Researcher: The target is a TonB-dependent receptor domain-containing protein from Asaia, and the site lies almost entirely on its strands. The binder is a nanobody.

Target: MWGADLKMSHDFGFATIKSISAFETEHVGEYTDQDGTLWATGDNYRNIVANSFSQELRLESRKKKPLEWVVGAYYDRVRMTQQSFFDFTDYVPTRGYLQETSFGQYEQTFSQFAHLSYKLPYRVTLIGGLTHEADDRQLLNLRTVQFGRRNLQFQSTGSNMNQFASTLGVQFQATQDLMTYFKISRSMKPGA

Starting binder: QVQLVESGGGLAQAGGSLRLSCAASGRTIDSLVMAWFRQPPGKEREFVAAGSFLVELYYYADSVKGRFTISRDNAKNTVYLQMNSLKPEDTAVYYCAAGEPGRDLGEENFDYWGQGTQVTVSS

In silico complex, binder last:
């Protein structure tokens, strides 16, 4: 596994923009030996390659002001390719049997968020938050090869999900030793 | 300016439980991403868990999923890490950290750190 990231920021005075880009790649090999029979059974091995990319952009207010806020957006994409091999070559009276199955998986996430804190007179602070997350997952390009001959089958299936969450809160610092806090929150998953 | 003070560390047996606390001052924890990191003996500090409590988003390292739970008490402005089914490899100094909301949970995105609390899990 390896990856790289790039982080940049710039202060405009009234706010700071931050950009975070990241890439990762991972290669995983797995091998399963199915022993325990008079006739040797198939071995299974998998080769998995996963690549991911993410991008976050944030805009942050100045600190130490009555109004502090941050808004941001986030995107990531994960693409996985898997090949599975089933090796049944140890069967006596047969020539054996080799099967290769391959597919791709694609997952994409997009989200936005906003947080706000506003200090008011009389030791009151207003606090608000919003987030949306959309996730889309696809399984693509299934292929099967048997006995060294190509059997091409294409299958595609997918799902998506959305989630919204919001919160509004009020903090009151009644004394140095007593703080009260009330909030209302709503979370919603309209697509499933 | 945010100050973080951890507590609740100590010695536990394998399979046992501990609850860590992180008291925050200066800003409500709802305006921050709050996180726990740990540094095992002789290893680099690693991410454990994080929460964006205002919008109820939670993140866990794969090694602790299902065993550790991050939570909070807004009235005390305190974040907790409930650690169950402890293993000897959970032995580390645990740090509370806070940063601006976002989804990058790398150490460099957390501006405020506590002093750490030692957790030791014996076999």
């Amino acid at each position: 596994m390896w990856g790289a990231d790039l982080k940049m920021s710039h202060d405009f005075g009234f706010a700071t923009i931050k950009s975070i880009s990241a890439f990762e790649t991972e290669h995983v090999g797995e091998y399963t030996d199915q022993d325990g029979t008079l006739w040797a059974t198939g071995d299974n091995y998998r080769n998995i390659v996963a690549n991911s990319f993410s991008q976050e952009l944030r805009l942050e207010s100045r600190k130490k002001k009555p109004l502090e806020w941050v808004v941001g957006a986030y995107y990531d994409r994960v693409r996985m390719t898997q090949q599975s091999f089933f090796d049944f070559t140890d069967y006596v009276p047969t020539r054996g049997y080799l099967q290769e199955t391959s597919f791709g998986q694609y997952e994409q996430t997009f989200s936005q968020f906003a947080h706000l804190s506003y200090k008011l007179p009389y030791r009151v602070t207003l606090i608000g938050g919003l987030t949306h997350e959309a996730d889309d997952r696809q399984l693509l390009n299934l292929r099967t090869v048997q006995f060294g001959r190509r059997n091409l089958q294409f299958q595609s299936t997918g799902s998506n999900m959305n989630q919204f969450a919001s919160t509004l809160g009020v903090q009151f610092q009644a004394t140095q030793d007593l703080m009260t806090y009330f909030k209302i929150s709503r979370s919603m998953k309209p697509g499933a | 300016q945010v100050q973080l003070v951890e507590s609740g560390g100590g010695l536990a047996q394998a399979g046992g439980s501990l609850r860590l606390s992180c008291a925050a001052s200066g800003r409500t924890i709802d305006s921050l991403v709050m996180a726990w990191f740990r540094q095992p003996p002789g290893k680099e500090r690693e991410f454990v868990a994080a929460g964006s409590f205002l919008v109820e988003l939670y993140y866990y390292a794969d090694s602790v999923k299902g065993r550790f739970t991050i939570s909070r008490d807004n009235a005390k402005n305190t974040v907790y890490l409930q650690m169950n089914s402890l293993k000897p490899e959970d032995t580390a100094v645990y740090y509370c950290a806070a940063g601006e909301p976002g989804r990058d949970l790398g150490e460099e995105n957390f501006d405020y750190w506590g002093q750490g609390t030692q957790v030791t899990v014996s076999s």

How should I read the results?

Modeller: Structures and outcomes alike are computed, not measured, with each change judged from its predicted interface. Every variant is built on and compared with the best design so far, the parent. Numbering is sequential along each chain, with no antibody scheme.

Researcher: Is the T28L variant predicted to be the better binder?

Modeller: No, predicted far worse. The parent's Thr28, in CDR1, rests against target Ile127, while the leucine variant finds no reliable binding position. Leucine would ordinarily suit a hydrophobic neighbour, so that contact doesn't explain the drop.

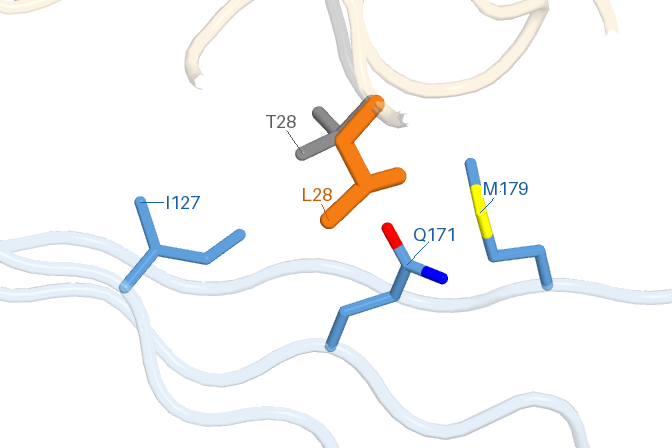
T28L laid onto the parent's pose, with the old side chain gray, the new one orange, and target Ile127, Gln171 and Met179 blue. Throughout, dashed lines are the polar contacts of just the one model drawn; the text counts only contacts that most of the models share.

Researcher: Which direction does binding move with G102H?

Modeller: Upward in the prediction, so this becomes the parent. Gly102 in CDR3 only grazes the target, whereas histidine lies against target Arg58, plausibly filling space that glycine leaves empty. Binder Leu57 also gains contacts while Thr28 and Asp30 lose some, so the effect may not be purely local.

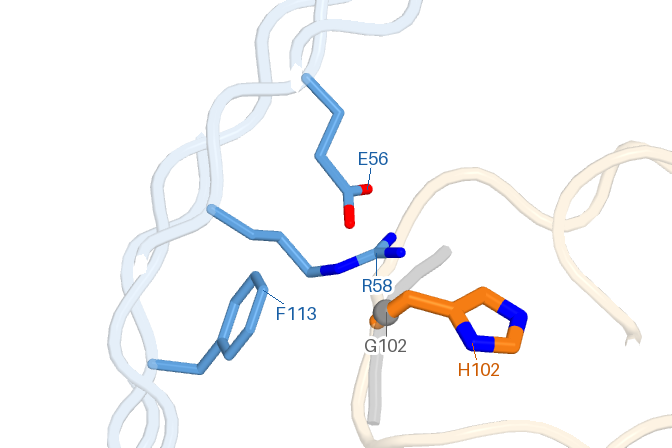
G102H beside target Glu56, Arg58 and Phe113.

Researcher: Verdict on E100D, H102D and R103H together?

Modeller: Predicted to be severely detrimental, with no dependable pose. In the parent's CDR3, Glu100 pairs with target Lys63, His102 touches target Arg58, and Arg103 forms a salt bridge to target Glu133. Shorter side chains could break both charge pairs, but no single change can be blamed.

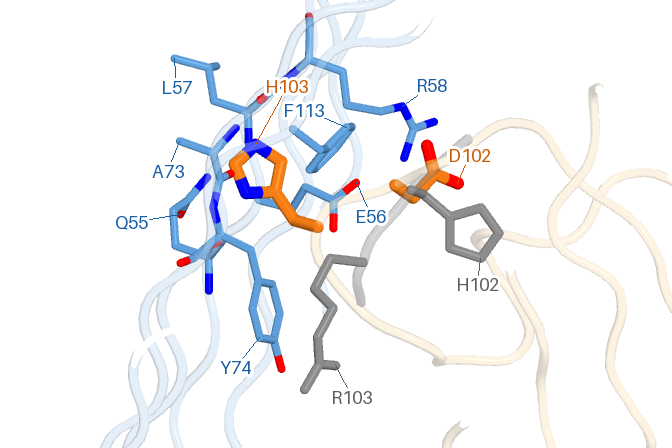
R103H and H102D laid onto the parent's pose, near target Glu56, Arg58, Tyr74 and Phe113.

Researcher: Would dropping S52D mean missing a better binder?

Modeller: Yes, it is predicted to bind better and is carried forward. Ser52 in CDR2 scarcely reaches target His115, while aspartate hydrogen-bonds to it, probably helped by its longer reach. Binder Leu54 and Val55 gain packing too, although binder Glu56 loses its salt bridge to target Lys183.

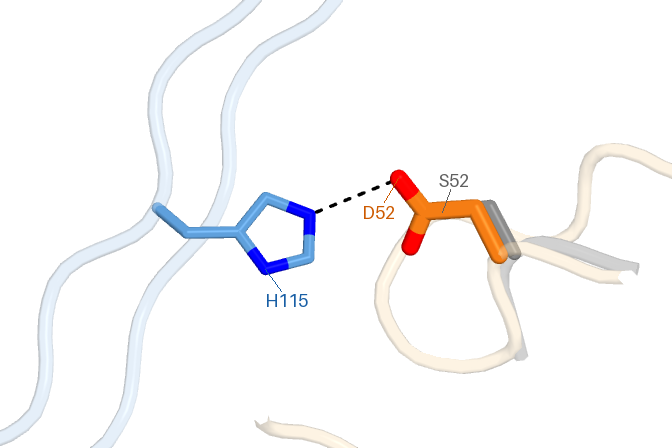
S52D beside target His115.

Researcher: Might D30A with Y59F and R103G be expected to bind more poorly?

Modeller: Yes, much poorer binding is expected, and no convincing complex forms. The changes remove the groups linking binder Asp30 to target Lys183, and binder Tyr59 and Arg103 to target Glu133. Any of those losses could matter.

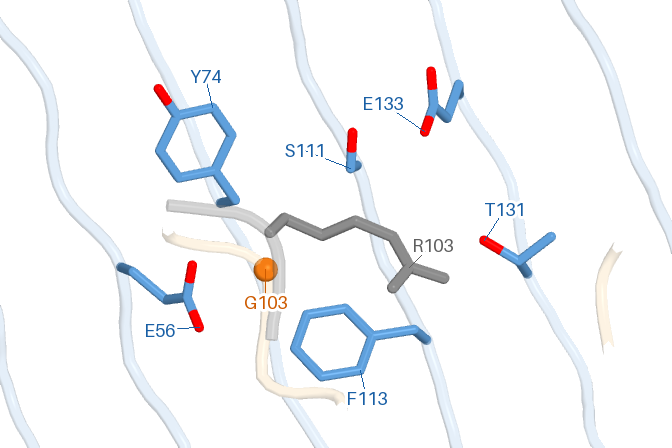
R103G laid onto the parent's pose, among target Tyr74, Phe113, Thr131 and Glu133.

Researcher: Does combining D52S, D104N and N109D make this binder stickier?

Modeller: No, far less sticky by prediction. Serine gives up the bond to target His115. In CDR3, Asn104 keeps a backbone hydrogen bond to target Glu56 but loses packing there and on target Tyr74, while Asp109 lacks asparagine's bond to target Arg58. Their shares of the loss can't be separated.

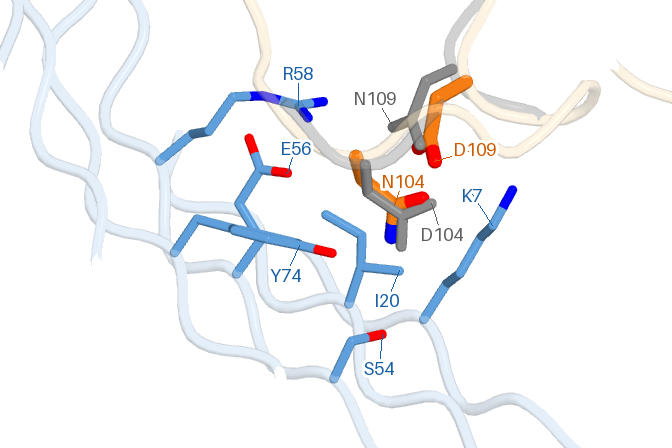
D104N and N109D near target Lys7, Glu56, Arg58 and Tyr74.

Researcher: Is the variant with D52F, E56D and R103K predicted to be better?

Modeller: No, predicted far worse, with its placement uncertain. Binder Glu56 has no steady contact to lose. Phenylalanine, however, cannot reproduce the bond to target His115, and lysine may not match arginine's links to target Thr131 and Glu133.

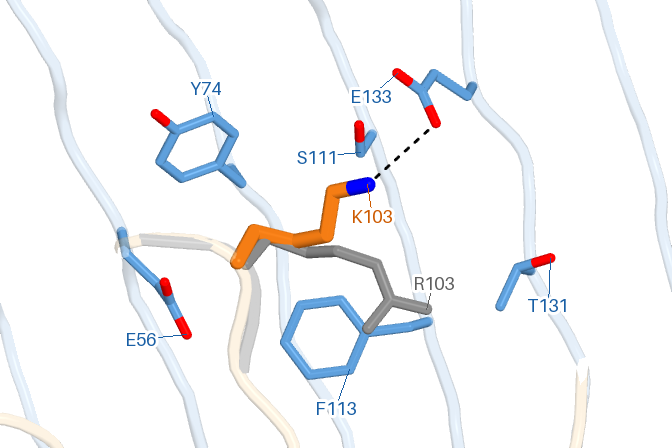
R103K among target Tyr74, Phe113, Thr131 and Glu133.

Researcher: Which way does binding move with R103K alone?

Modeller: Downward, as modelled. Lysine keeps the backbone bond to target Glu56 and the packing against target Tyr74 and Phe113, but loses the hydrogen bond to Thr131 and the salt bridge to Glu133. Positive charge alone seems insufficient here without arginine's longer, forked end.

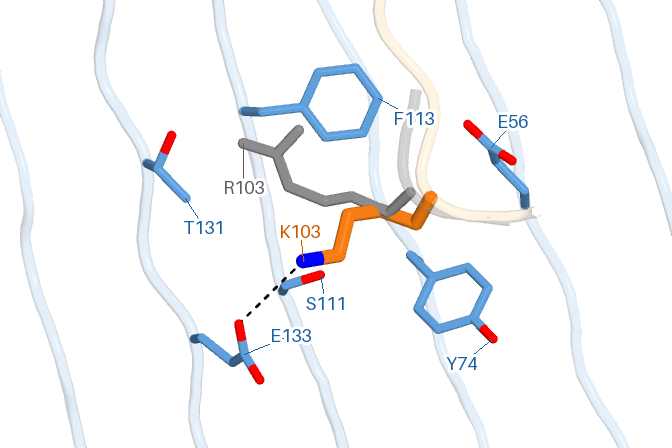
R103K with target Glu56, Tyr74, Phe113, Thr131 and Glu133.

Researcher: Verdict on V55D?

Modeller: Strongly detrimental in the prediction. Val55 in CDR2 covers target Gly129, Leu130 and Thr131, and the aspartate variant has no trustworthy pose. Burying a charge against that uncharged stretch is probably costly.

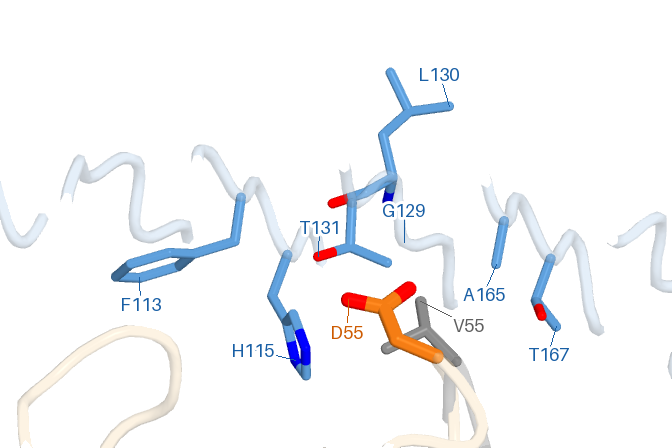
V55D laid onto the parent's pose, by target Gly129, Leu130 and Thr131.

Researcher: Would dropping L54N mean missing a better binder?

Modeller: No, predicted binding declines. Leu54 in CDR2 nestles among target His115, Ile127, Gly128, Gly129 and Thr167. Asparagine adds hydrogen bonds, including to His115 and Thr167, but surrenders most of that packing. Hydrophobic fit appears to be worth more here than extra polar bonds.

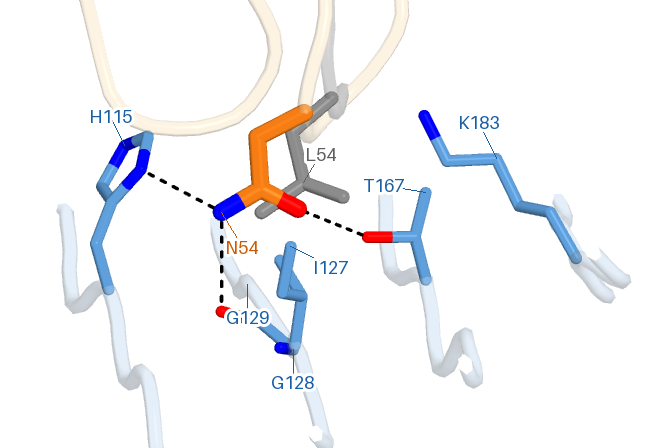
L54N among target His115, Ile127, Gly128 and Thr167.

Researcher: Might L57F be expected to bind more poorly?

Modeller: No, similar binding is expected, and the parent stays. Leu57 in CDR2 touches target Thr131 and Glu133. Phenylalanine keeps both and reaches target Gln163, suggesting room for a ring but little reward.

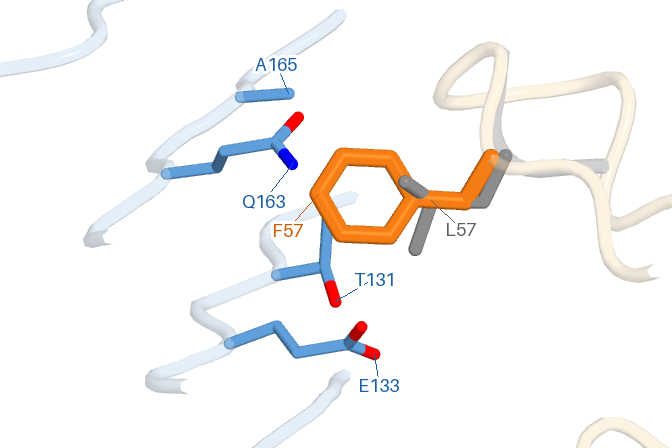
L57F near target Thr131, Glu133 and Gln163.

Researcher: Does T28D with L57I and R103K make the binder stickier?

Modeller: No, it is predicted to be much less sticky and has no settled pose. The parent's Thr28 hydrogen-bonds to target Gln171, while its Leu57 and Arg103 both meet target Thr131 and Glu133. R103K alone costs less, so the added charge at 28 or the altered branching at 57 probably contributes.

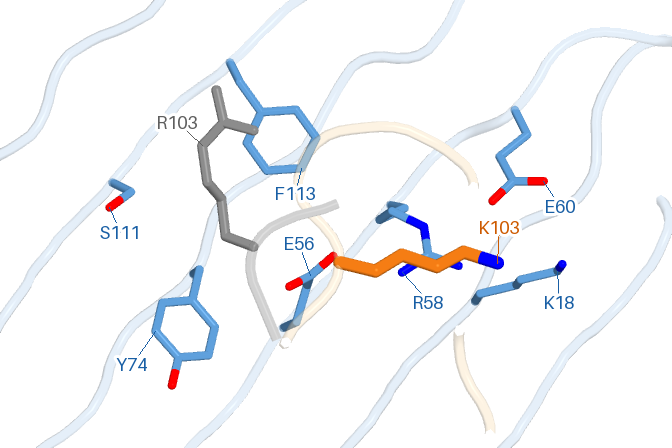
R103K laid onto the parent's pose, near target Glu56, Tyr74 and Phe113.

Researcher: Is Y59F with P101R and D104L predicted to be better?

Modeller: No, predicted far worse, without a credible docking position. Pro101 in CDR3 sits against target Val70, Phe113 and His115, where a long, charged arginine may fit badly. Binder Tyr59 also loses the hydroxyl that bonds to target Glu133, and replacing Asp104 may disturb the loop, so the cause is unresolved.

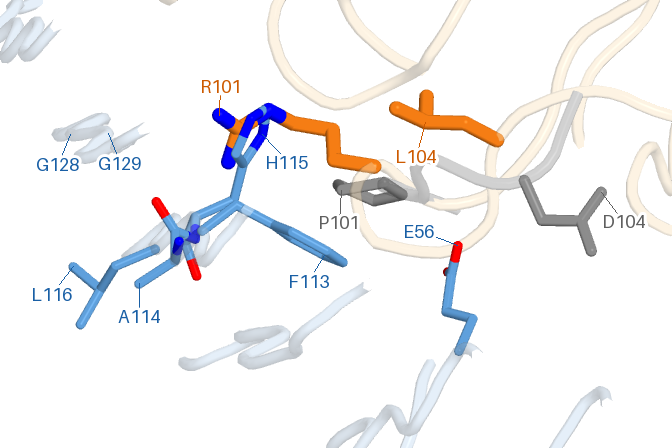
P101R and D104L laid onto the parent's pose, near target Glu56, Phe113 and His115.

Researcher: Where does binding go with H102G, R103K and D104N?

Modeller: Sharply downward in the prediction, with no clear bound arrangement. These neighbours contact target Arg58, Glu133 and Glu56, respectively, in the parent. Undoing a helpful histidine while adding an unfavorable lysine plausibly weakens the loop's hold, and asparagine's part is unknown.

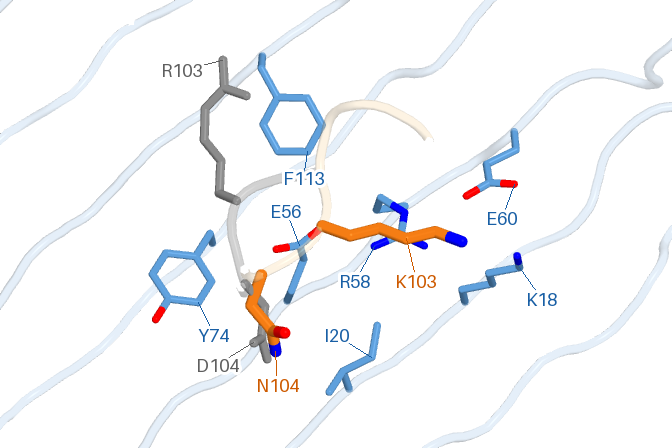
R103K and D104N laid onto the parent's pose, near target Glu56, Arg58 and Tyr74.

Researcher: Verdict on D52E?

Modeller: Predicted to be highly detrimental. Glutamate still hydrogen-bonds to target His115 and even adds packing there, while binder Val55 loses touch with target Leu130. The extra length may displace CDR2, but the contacts don't account for so large a drop.

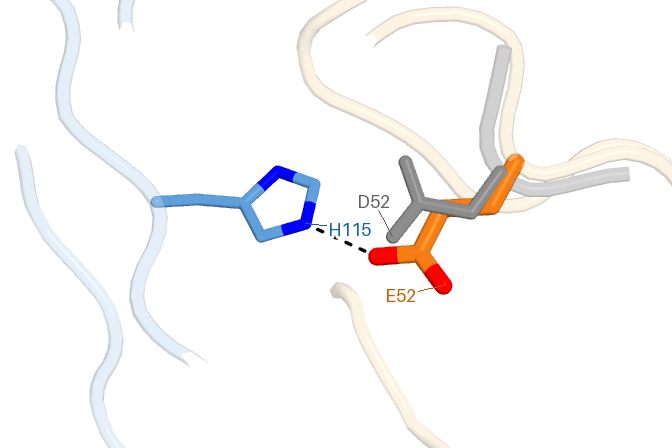
D52E beside target His115.

Researcher: Would dropping E108D mean missing a better binder?

Modeller: No, predicted binding is about the same, so the parent stays. The shorter CDR3 side chain stops packing against target Lys7, but the backbone bond to it remains, as does the nearby like charge of target Asp5. That packing seems to matter little.

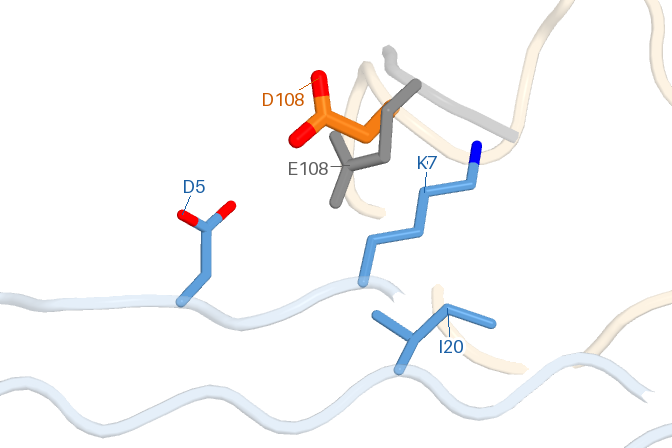
E108D near target Asp5, Lys7 and Ile20.

Researcher: Might T28L with V55F and Y59W be expected to bind more poorly?

Modeller: No, better binding is expected, and all three are kept. Phe55 retains valine's contacts and extends to target His115. Leu28 loses threonine's hydrogen bond to target Gln171 but packs against it and Thr125, while Trp59 gives up the bond to target Glu133 and has no steady partner. Binder Arg27 and Asp30 also engage target Glu68 and Tyr181, respectively. Broader packing may explain the gain, though no change can be credited alone. T28L is very damaging in the starting design, so its effect may depend on the surrounding sequence.

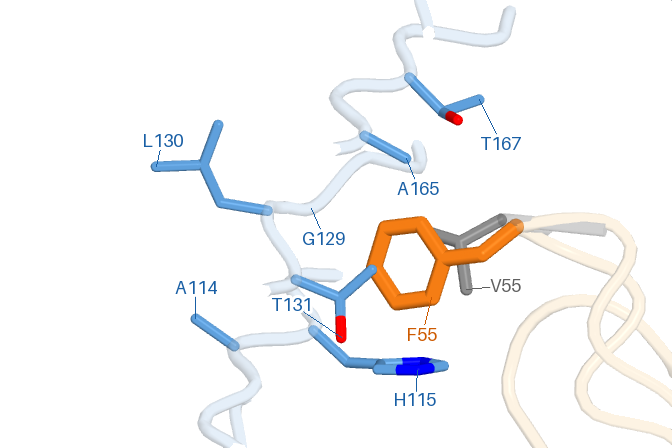
V55F among target His115, Gly129, Leu130 and Thr131.

Researcher: Which design comes out best overall?

Modeller: The one carrying T28L, S52D, V55F, Y59W and G102H. It is predicted to bind far better than the start, with a confidently modelled interface.

Final binder: QVQLVESGGGLAQAGGSLRLSCAASGRLIDSLVMAWFRQPPGKEREFVAAGDFLFELYWYADSVKGRFTISRDNAKNTVYLQMNSLKPEDTAVYYCAAGEPHRDLGEENFDYWGQGTQVTVSS

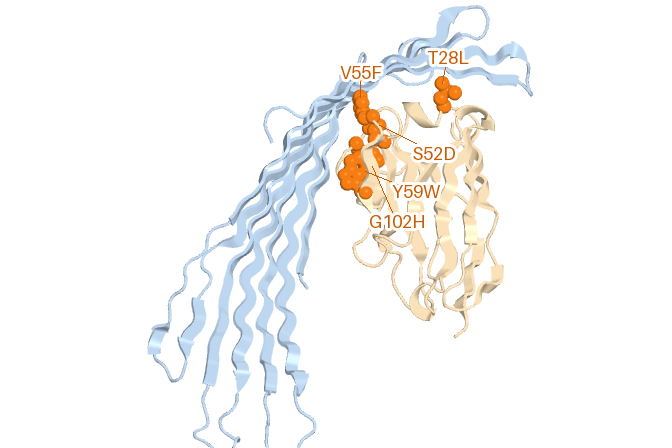
The whole final complex, with the target pale blue, the binder pale orange and the side chains that differ from the start as orange spheres.

Researcher: What does this target want from a binder?

Modeller: The predictions favor an interface carried by CDR2 and CDR3. In CDR2, they favor a short acid, Asp52, bonding to target His115, with hydrophobic residues at 54 and 55 covering the target strand from Ile127 to Thr131. In CDR3, they favor His102 against target Arg58 and Arg103 reaching target Thr131 and Glu133. The flanking Pro101 and Asp104 look worth keeping, though they are only changed in combinations.

They disfavor glutamate at binder position 52, asparagine at 54, aspartate at 55 and lysine at 103, while a ring at 57 or a shorter acid at 108 makes little difference. At the core of this site, predicted binding seems to depend on side-chain length and shape, and neither matching charge nor extra hydrogen bonds ensures a good substitute.